Scientist: An aspartate in a loop, just before a helix, sits at the centre of this site on coenzyme PQQ synthesis protein D from Alphaproteobacteria.

The target is: MLSTDIPCLPRGVRLHHDRIRNAWVLLAPERAITLDAVGHAILNEVDGARSFGEITSVLADRYDAPQDQIQKDSAGFLDALRSRRFLDVSE

The starting binder, a nanobody numbered sequentially along its chain, is: QLQLVESGGGLVQAGGSLRLSCTASGSTASMGWFRQGPGKEREFVAYIRIRYGTTYYADSVKGRFTISRDNAKNTLYLQMNSLKSEDTAVYYCAATTSIIVSDTVWGKGTRVTVSS

Structure prediction before any mutation:
């Protein structure tokens, strides 16, 4: 994940609040991933328009965290979603 | 089955401090604190991703609360300073065993009451 990459949710993939488990999930037509609080926070900023650099700047400000640590943590998470085809990336 | 045991809650005067502890029975990928005040929904307080030690704070607690972890003891801490009456809540420890495919495990909670 590069700072200039623009992450977006693929068609048919959405955030969903599972009320029974009181947890956020990333839903696709035939599969799902359960998110922790940070995974949900990161994906809430993914809109298909902002770059990864813009998203991590917002997260670093909101959570009072070092930019480089936010970038490493977010990149690892988003890259794992990309490899599982829960996330598309453009430049 | 991962289990979480919180401790450290109590009654404290405004401006005071408390330290919460949460011990996990096994390995965790992330840990954090949430709280639920009277008549309110459960809200995020602070979180730590274990691999890089990245910490995340809610805006309402920045500069007053510090999250930390003792890896050898599998214990998460929340140092709460400059406490306010609006910090009154039941504080819940939360953890996951993975950042991608994981259900959140919750502790039973520890009550914090901040009196004026």
């Amino acid at each position: 994940m590069l700072s200039t990459d623009i992450p977006c949710l693929p068609r048919g993939v959405r955030l969903h609040h599972d009320r029974i488990r009181n947890a956020w999930v990333l839903l696709a037509p035939e599969r799902a991933i359960t998110l922790d609080a940070v995974g949900h926070a990161i994906l809430n900023e993914v809109d298909g328009a902002r770059s990864f650099g813009e998203i991590t700047s917002v997260l670093a400000d909101r959570y009072d965290a070092p930019q480089d640590q936010i970038q490493k943590d977010s990149a690892g998470f988003l890259d794992a979603l990309r490899s599982r085809r829960f996330l598309d990336v453009s430049e | 089955q991962l289990q979480l045991v919180e401790s450290g809650g109590g009654l404290v005067q405004a401006g005071g401090s408390l330290r919460l502890s949460c011990t996990a029975s096994g390995s965790t990928a992330s840990m954090g604190w949430f709280r639920q005040g009277p008549g309110k929904e459960r809200e995020f307080v602070a979180y730590i991703r274990i691999r890089y030690g990245t910490t995340y704070y809610a805006d309402s607690v920045k500069g007053r609360f510090t999250i930390s972890r003792d890896n050898a003891k599998n214990t998460l801490y929340l140092q709460m300073n400059s406490l306010k009456s609006e910090d009154t809540a039941v504080y819940y420890c939360a953890a996951t065993t993975s950042i991608i495919v994981s259900d959140t495990v919750w502790g039973k909670g520890t009550r914090v009451t901040v009196s004026s």

How do they meet?

Colleague: The structures and the effect of every mutation are computed, not measured. That aspartate, target D36, is surrounded by binder S30, Y47, R49 and T96. Binder R49, Y52 and Y56 meet another aspartate, D73, on a target helix.

Scientist: Is T to W at position 104 of the binder favourable?

Colleague: No, it is predicted to be unfavourable. Binder T104 only grazes target L35, and with tryptophan the binder cannot be placed reliably. The large ring may lack room.

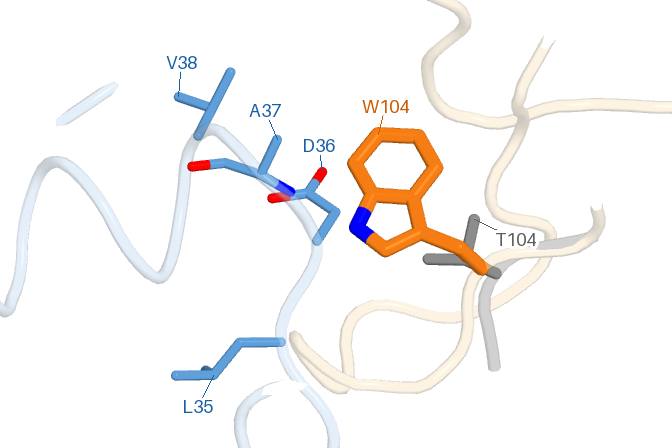
T to W at position 104, overlaid on the earlier pose, with the old side chain gray, the new orange, and target L35, D36, A37 and V38 blue. These views use one predicted model apiece and draw its polar contacts as dashes; the discussion ignores those that don't recur across predictions.

Scientist: If built, would T to V at position 96 beat the working design?

Colleague: Most likely, by a large predicted margin, so it is carried forward. Both side chains rest against target D36, but valine replaces a hydroxyl with a methyl, which may tolerate burial better. Binder R49 and W106 gain hydrogen bonds to the backbones of target D73 and R21, respectively.

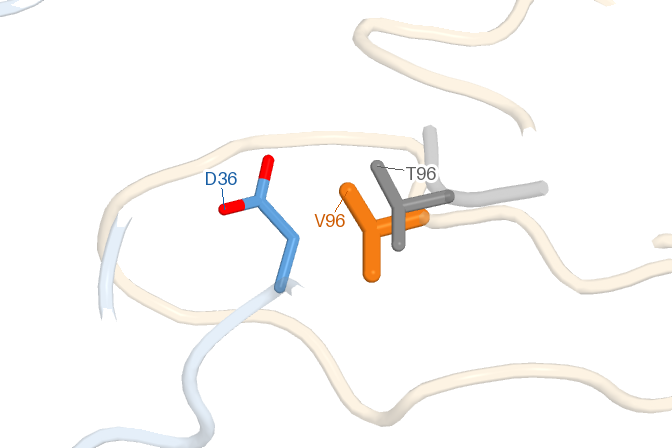
T to V at position 96, with target D36.

Scientist: Characterise the effect of T to K at position 55.

Colleague: Neutral: predicted binding is about the same, so threonine stays. It skims target A65, and lysine merely brushes Y63 as well, suggesting a peripheral position.

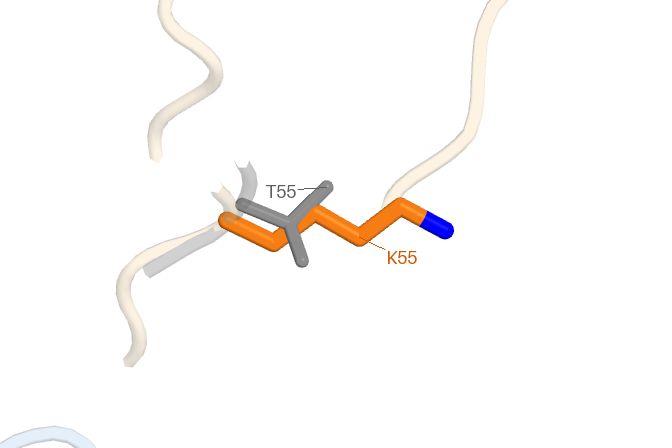
T to K at position 55, with no target residue close enough to draw.

Scientist: How do R to Y at position 49 and S to E at position 98 together alter the interaction?

Colleague: The modelled interaction is greatly diminished, with no dependable arrangement. Binder R49 forms salt bridges with target D36 and D73, while binder S98 has no lasting contact. Removing a positive charge and adding a negative one probably suits this acidic patch poorly.

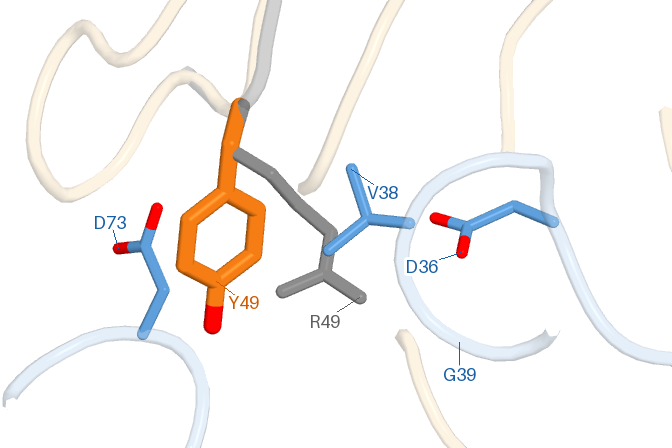
R to Y at position 49, with target D36, V38, G39 and D73.

Scientist: With S to D at position 30 and T to A at position 104, is the binder more or less sticky?

Colleague: Far less sticky in the prediction, and its placement is uncertain. Binder S30 hydrogen-bonds to target D36, which another aspartate could repel. Binder T104 also has light contacts, so neither mutation can be singled out.

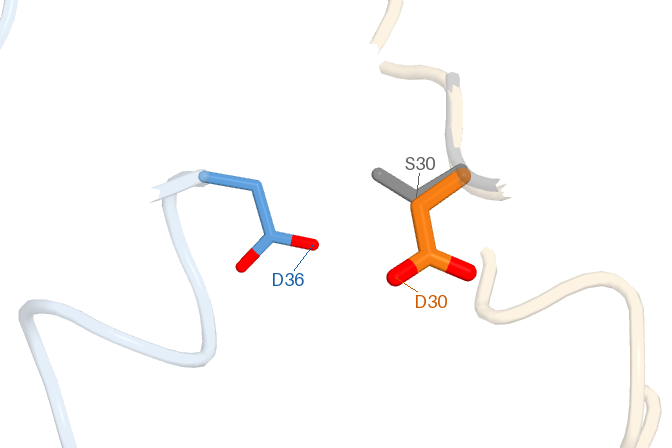
S to D at position 30, overlaid on the earlier pose, with target D36.

Scientist: Is Y to F at position 52 favourable?

Colleague: No, predicted binding is weaker. The ring still lies against target K72 and D73, but binder R49 loses its hydrogen bond to the D73 backbone. The tyrosine hydroxyl may suit these charged surroundings, though it shows no bond of its own.

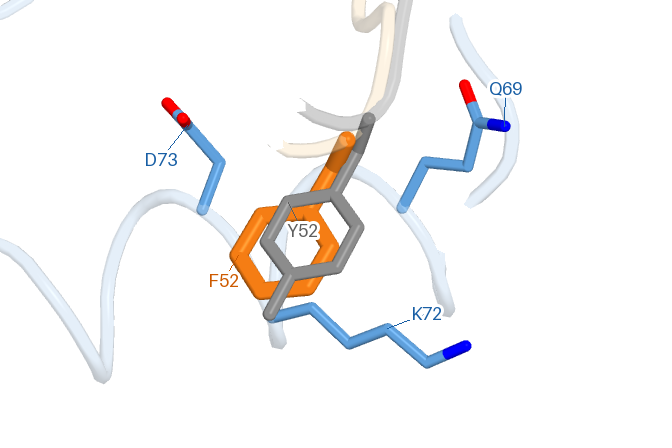
Y to F at position 52, with target Q69, K72 and D73.

Scientist: Would S to H at position 102 beat the working design?

Colleague: Probably not; it is expected to fall far short. Serine makes only glancing contact with target T34, and the histidine variant has no trustworthy fit. Crowding is possible, but the contacts do not explain so large a loss.

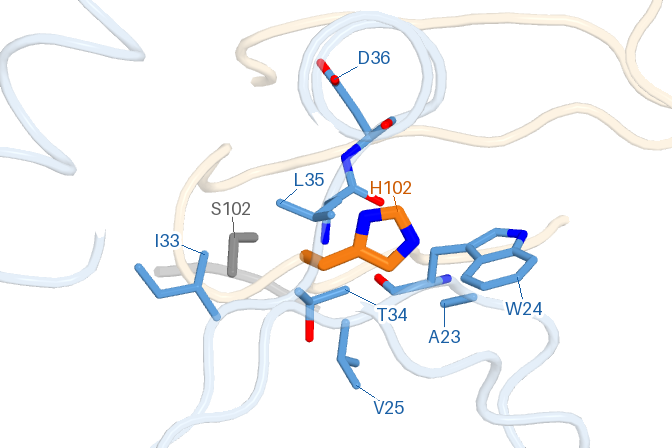
S to H at position 102, overlaid on the earlier pose, with target residues including A23, I33 and T34.

Scientist: What is the effect of V to L at position 96?

Colleague: Unfavourable: predicted binding suffers badly. Valine fits against target D36, whereas leucine leaves the complex unresolved. Both are nonpolar, so size and shape seem to matter here.

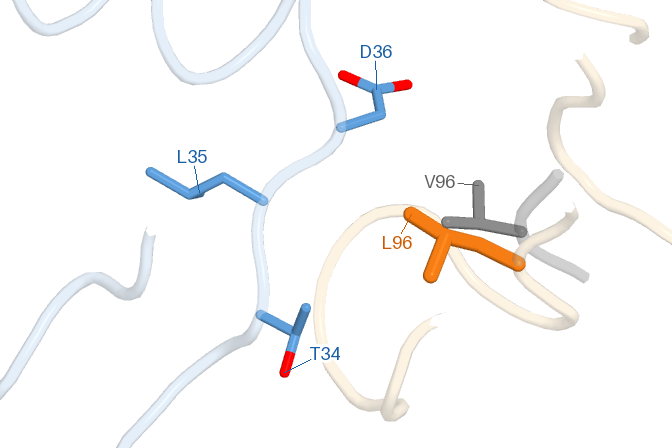
V to L at position 96, with target T34, L35 and D36.

Scientist: State how V to T at position 96 with T to F at position 104 alters the interaction.

Colleague: It is sharply diminished in the prediction, with no reliable docking. This step undoes the helpful valine beside target D36 and puts a ring where threonine skims target A23, T34 and L35. Both may contribute.

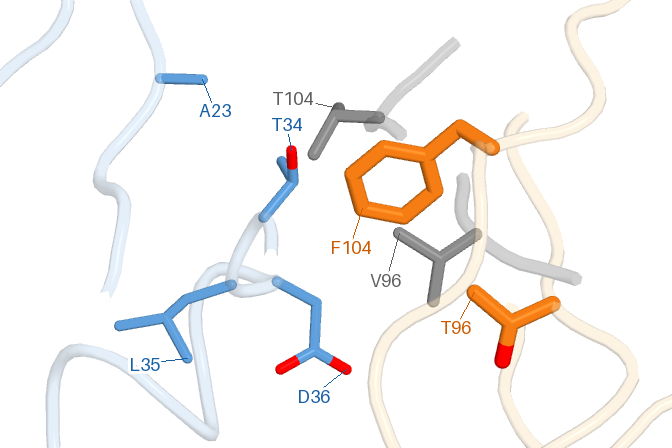
V to T at position 96 and T to F at position 104, with target A23, T34, L35 and D36.

Scientist: Does S to E at position 98 alone change how sticky the binder is?

Colleague: Yes, it is predicted to be less sticky. Neither residue holds a steady contact, yet binder R49 and W106 lose their hydrogen bonds to the target backbone. The loss is smaller than in the paired step, suggesting that replacing R49 does additional harm.

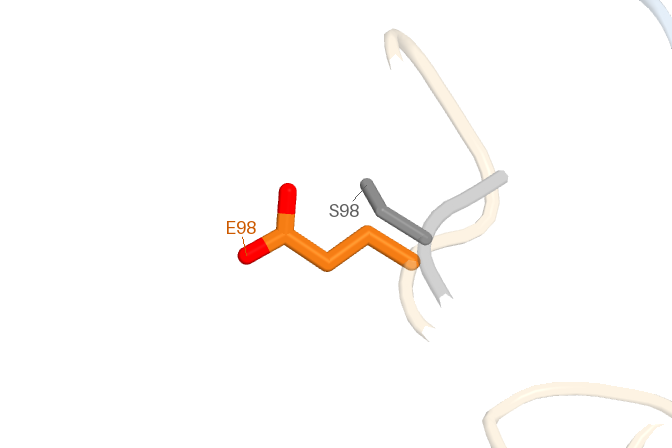
S to E at position 98, with no target residue near enough to show.

Scientist: Is V to D at position 101 with D to Y at position 103 favourable?

Colleague: Yes, predicted binding improves, and both join the working design. Binder V101 only brushes target R84, whereas D101 makes a backbone-to-backbone hydrogen bond with T34 on a target strand. Binder position 103 trades a hydrogen bond to T34 for ring packing against target R21 and T34. Binder Y57 also gains a backbone bond with target Y63, though some other contacts lapse. A closer fit along the strand may explain the gain, but the credit cannot be divided.

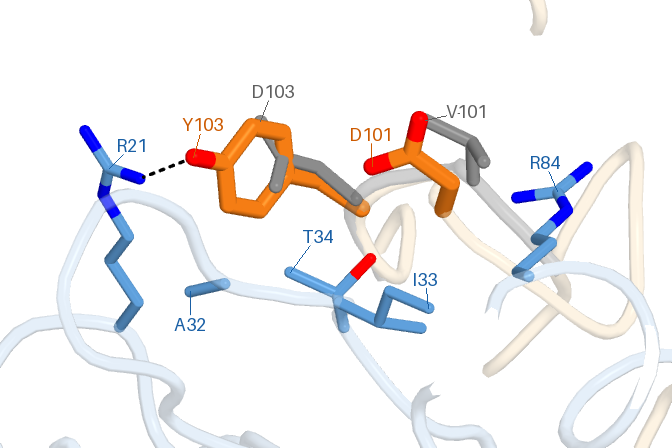
V to D at position 101 and D to Y at position 103, with target R21, A32, I33, T34 and R84.

Scientist: Would S to R at position 30 with Y to V at position 47 beat that design?

Colleague: Probably not; it falls far short in the prediction and has no settled position. Binder S30 bonds to target D36, and binder Y47 covers target D36, A37 and V38. Valine may leave a gap, and arginine may be too long despite its complementary charge.

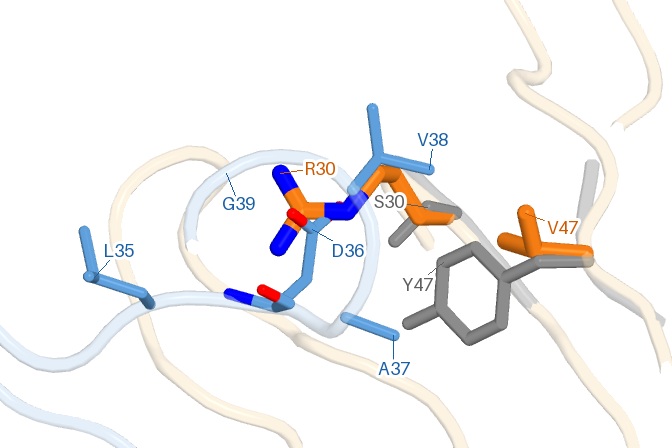
S to R at position 30 and Y to V at position 47, overlaid on the earlier pose, with target L35 through G39.

Scientist: Characterise the effect of I to G at position 50.

Colleague: Neutral: computed binding is essentially unaltered, so isoleucine stays. Neither residue steadily engages the target. Nearby gains and losses may cancel, as binder Y47 replaces S30 in hydrogen bonding to target D36.

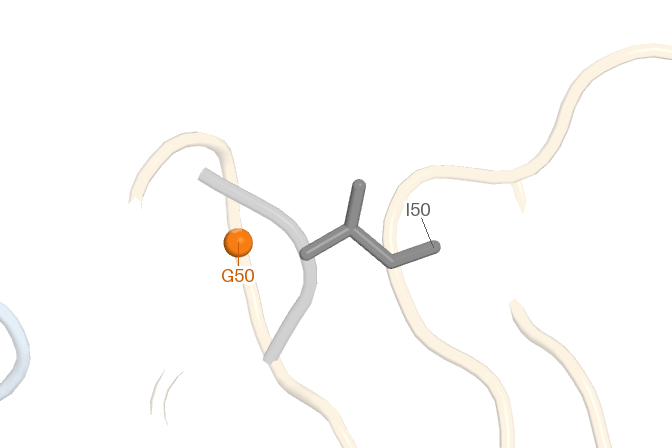
I to G at position 50, with no target residue within drawing range.

Scientist: How do R to I at position 49 and Y to A at position 56 alter the interaction?

Colleague: The predicted interaction is greatly diminished, and the binder's placement becomes doubtful. Isoleucine cannot make arginine's salt bridges to target D36 and D73. Alanine lacks the ring that meets target V38, Y63 and I70, and the hydroxyl that bonds to D73. Either loss could matter.

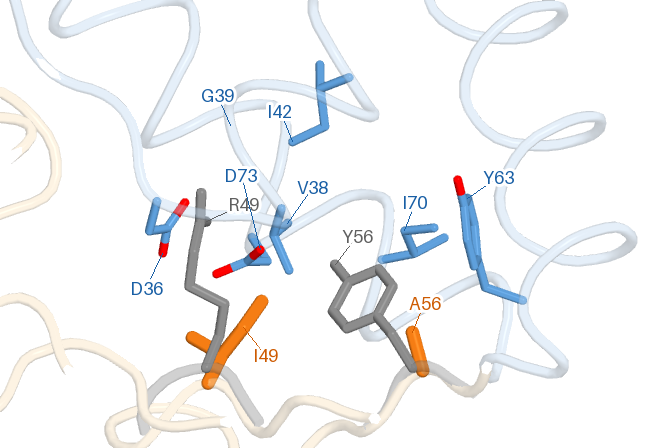
R to I at position 49 and Y to A at position 56, overlaid on the earlier pose, with target residues including D36, V38, Y63, I70 and D73.

Scientist: With S to A at position 30, is the binder more or less sticky?

Colleague: Stickier, by prediction, so alanine enters the working design. It gives up serine's hydrogen bond and only grazes target D36, but binder Y47 now bonds to that aspartate, and binder D101 gains another bond to the backbone of target T34. The same bonds appear in the neutral step at position 50, so they cannot be the whole explanation.

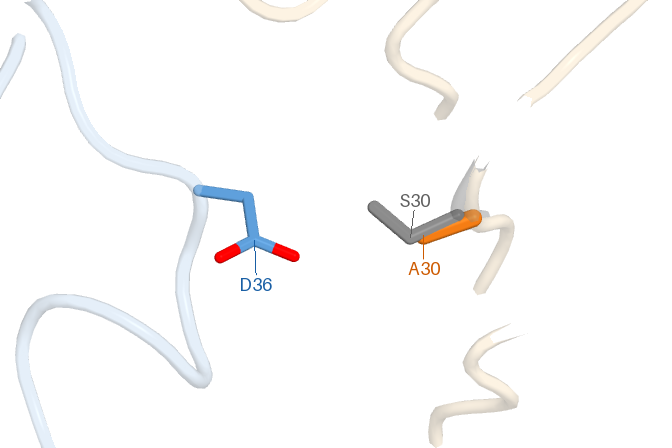
S to A at position 30, with target D36.

Scientist: Is Y to L at position 56 favourable?

Colleague: No, it is predicted to be strongly unfavourable. Leucine keeps contact with target Y63 but loses V38, I70 and the hydrogen bond to D73. Binder T54 picks up a bond to D73, while binder F44 and Y57 lose their hold on Y63. This pocket seems to need more than a nonpolar side chain.

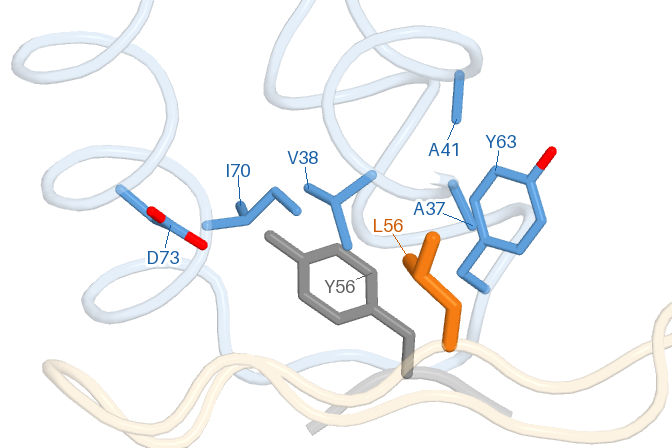
Y to L at position 56, with target residues including V38, Y63, I70 and D73.

Scientist: If built, would Y to N at position 47 beat the working design?

Colleague: Probably not; it is predicted to fall far short, with no convincing bound arrangement. Tyrosine bonds to target D36 while covering A37 and V38 at the start of the helix. Asparagine can donate hydrogen bonds but probably lacks the reach and surface.

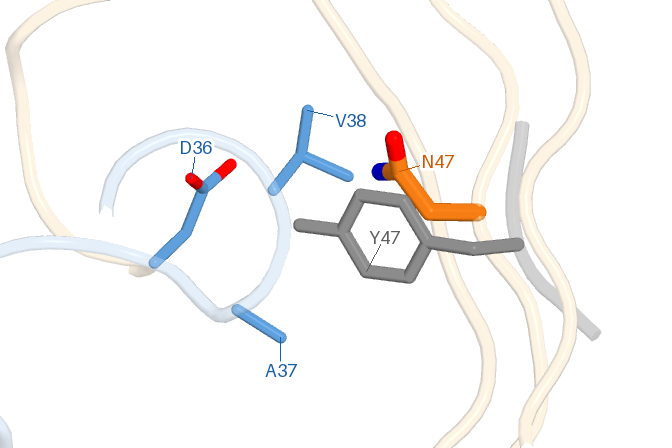
Y to N at position 47, with target D36, A37 and V38.

Scientist: Which design is best overall?

Colleague: The one combining S to A at position 30, T to V at position 96, V to D at position 101 and D to Y at position 103. It is predicted to bind far better than the start, with a confidently modelled interface.

Its sequence is: QLQLVESGGGLVQAGGSLRLSCTASGSTAAMGWFRQGPGKEREFVAYIRIRYGTTYYADSVKGRFTISRDNAKNTLYLQMNSLKSEDTAVYYCAAVTSIIDSYTVWGKGTRVTVSS

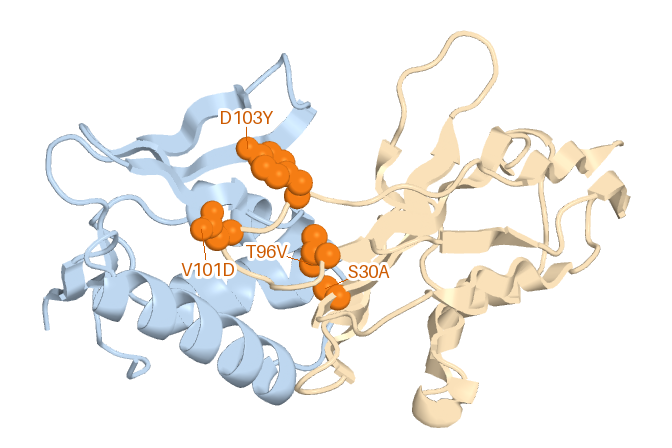
The whole final complex, with the target pale blue, the binder pale orange and side chains that differ from the start as orange spheres.

Scientist: What does this target want from a binder?

Colleague: The predictions favour an arginine at binder position 49 bridging target D36 and D73, surrounded by tyrosines. Binder Y47 and Y56 each combine broad packing with a hydrogen bond to one aspartate, and Y52 does better than phenylalanine. Beside target D36, they favour compact nonpolar residues, binder A30 and V96. Along the target strand, binder D101 and Y103 are favoured as a pair, supplying backbone bonding and aromatic packing. Binder K62, I99 and I100 add contacts, though no step tests them.

They disfavour losing the charge at binder position 49, shrinking the rings at 47 or 56, placing glutamate at 98, and adding bulk at 96, 102 or 104.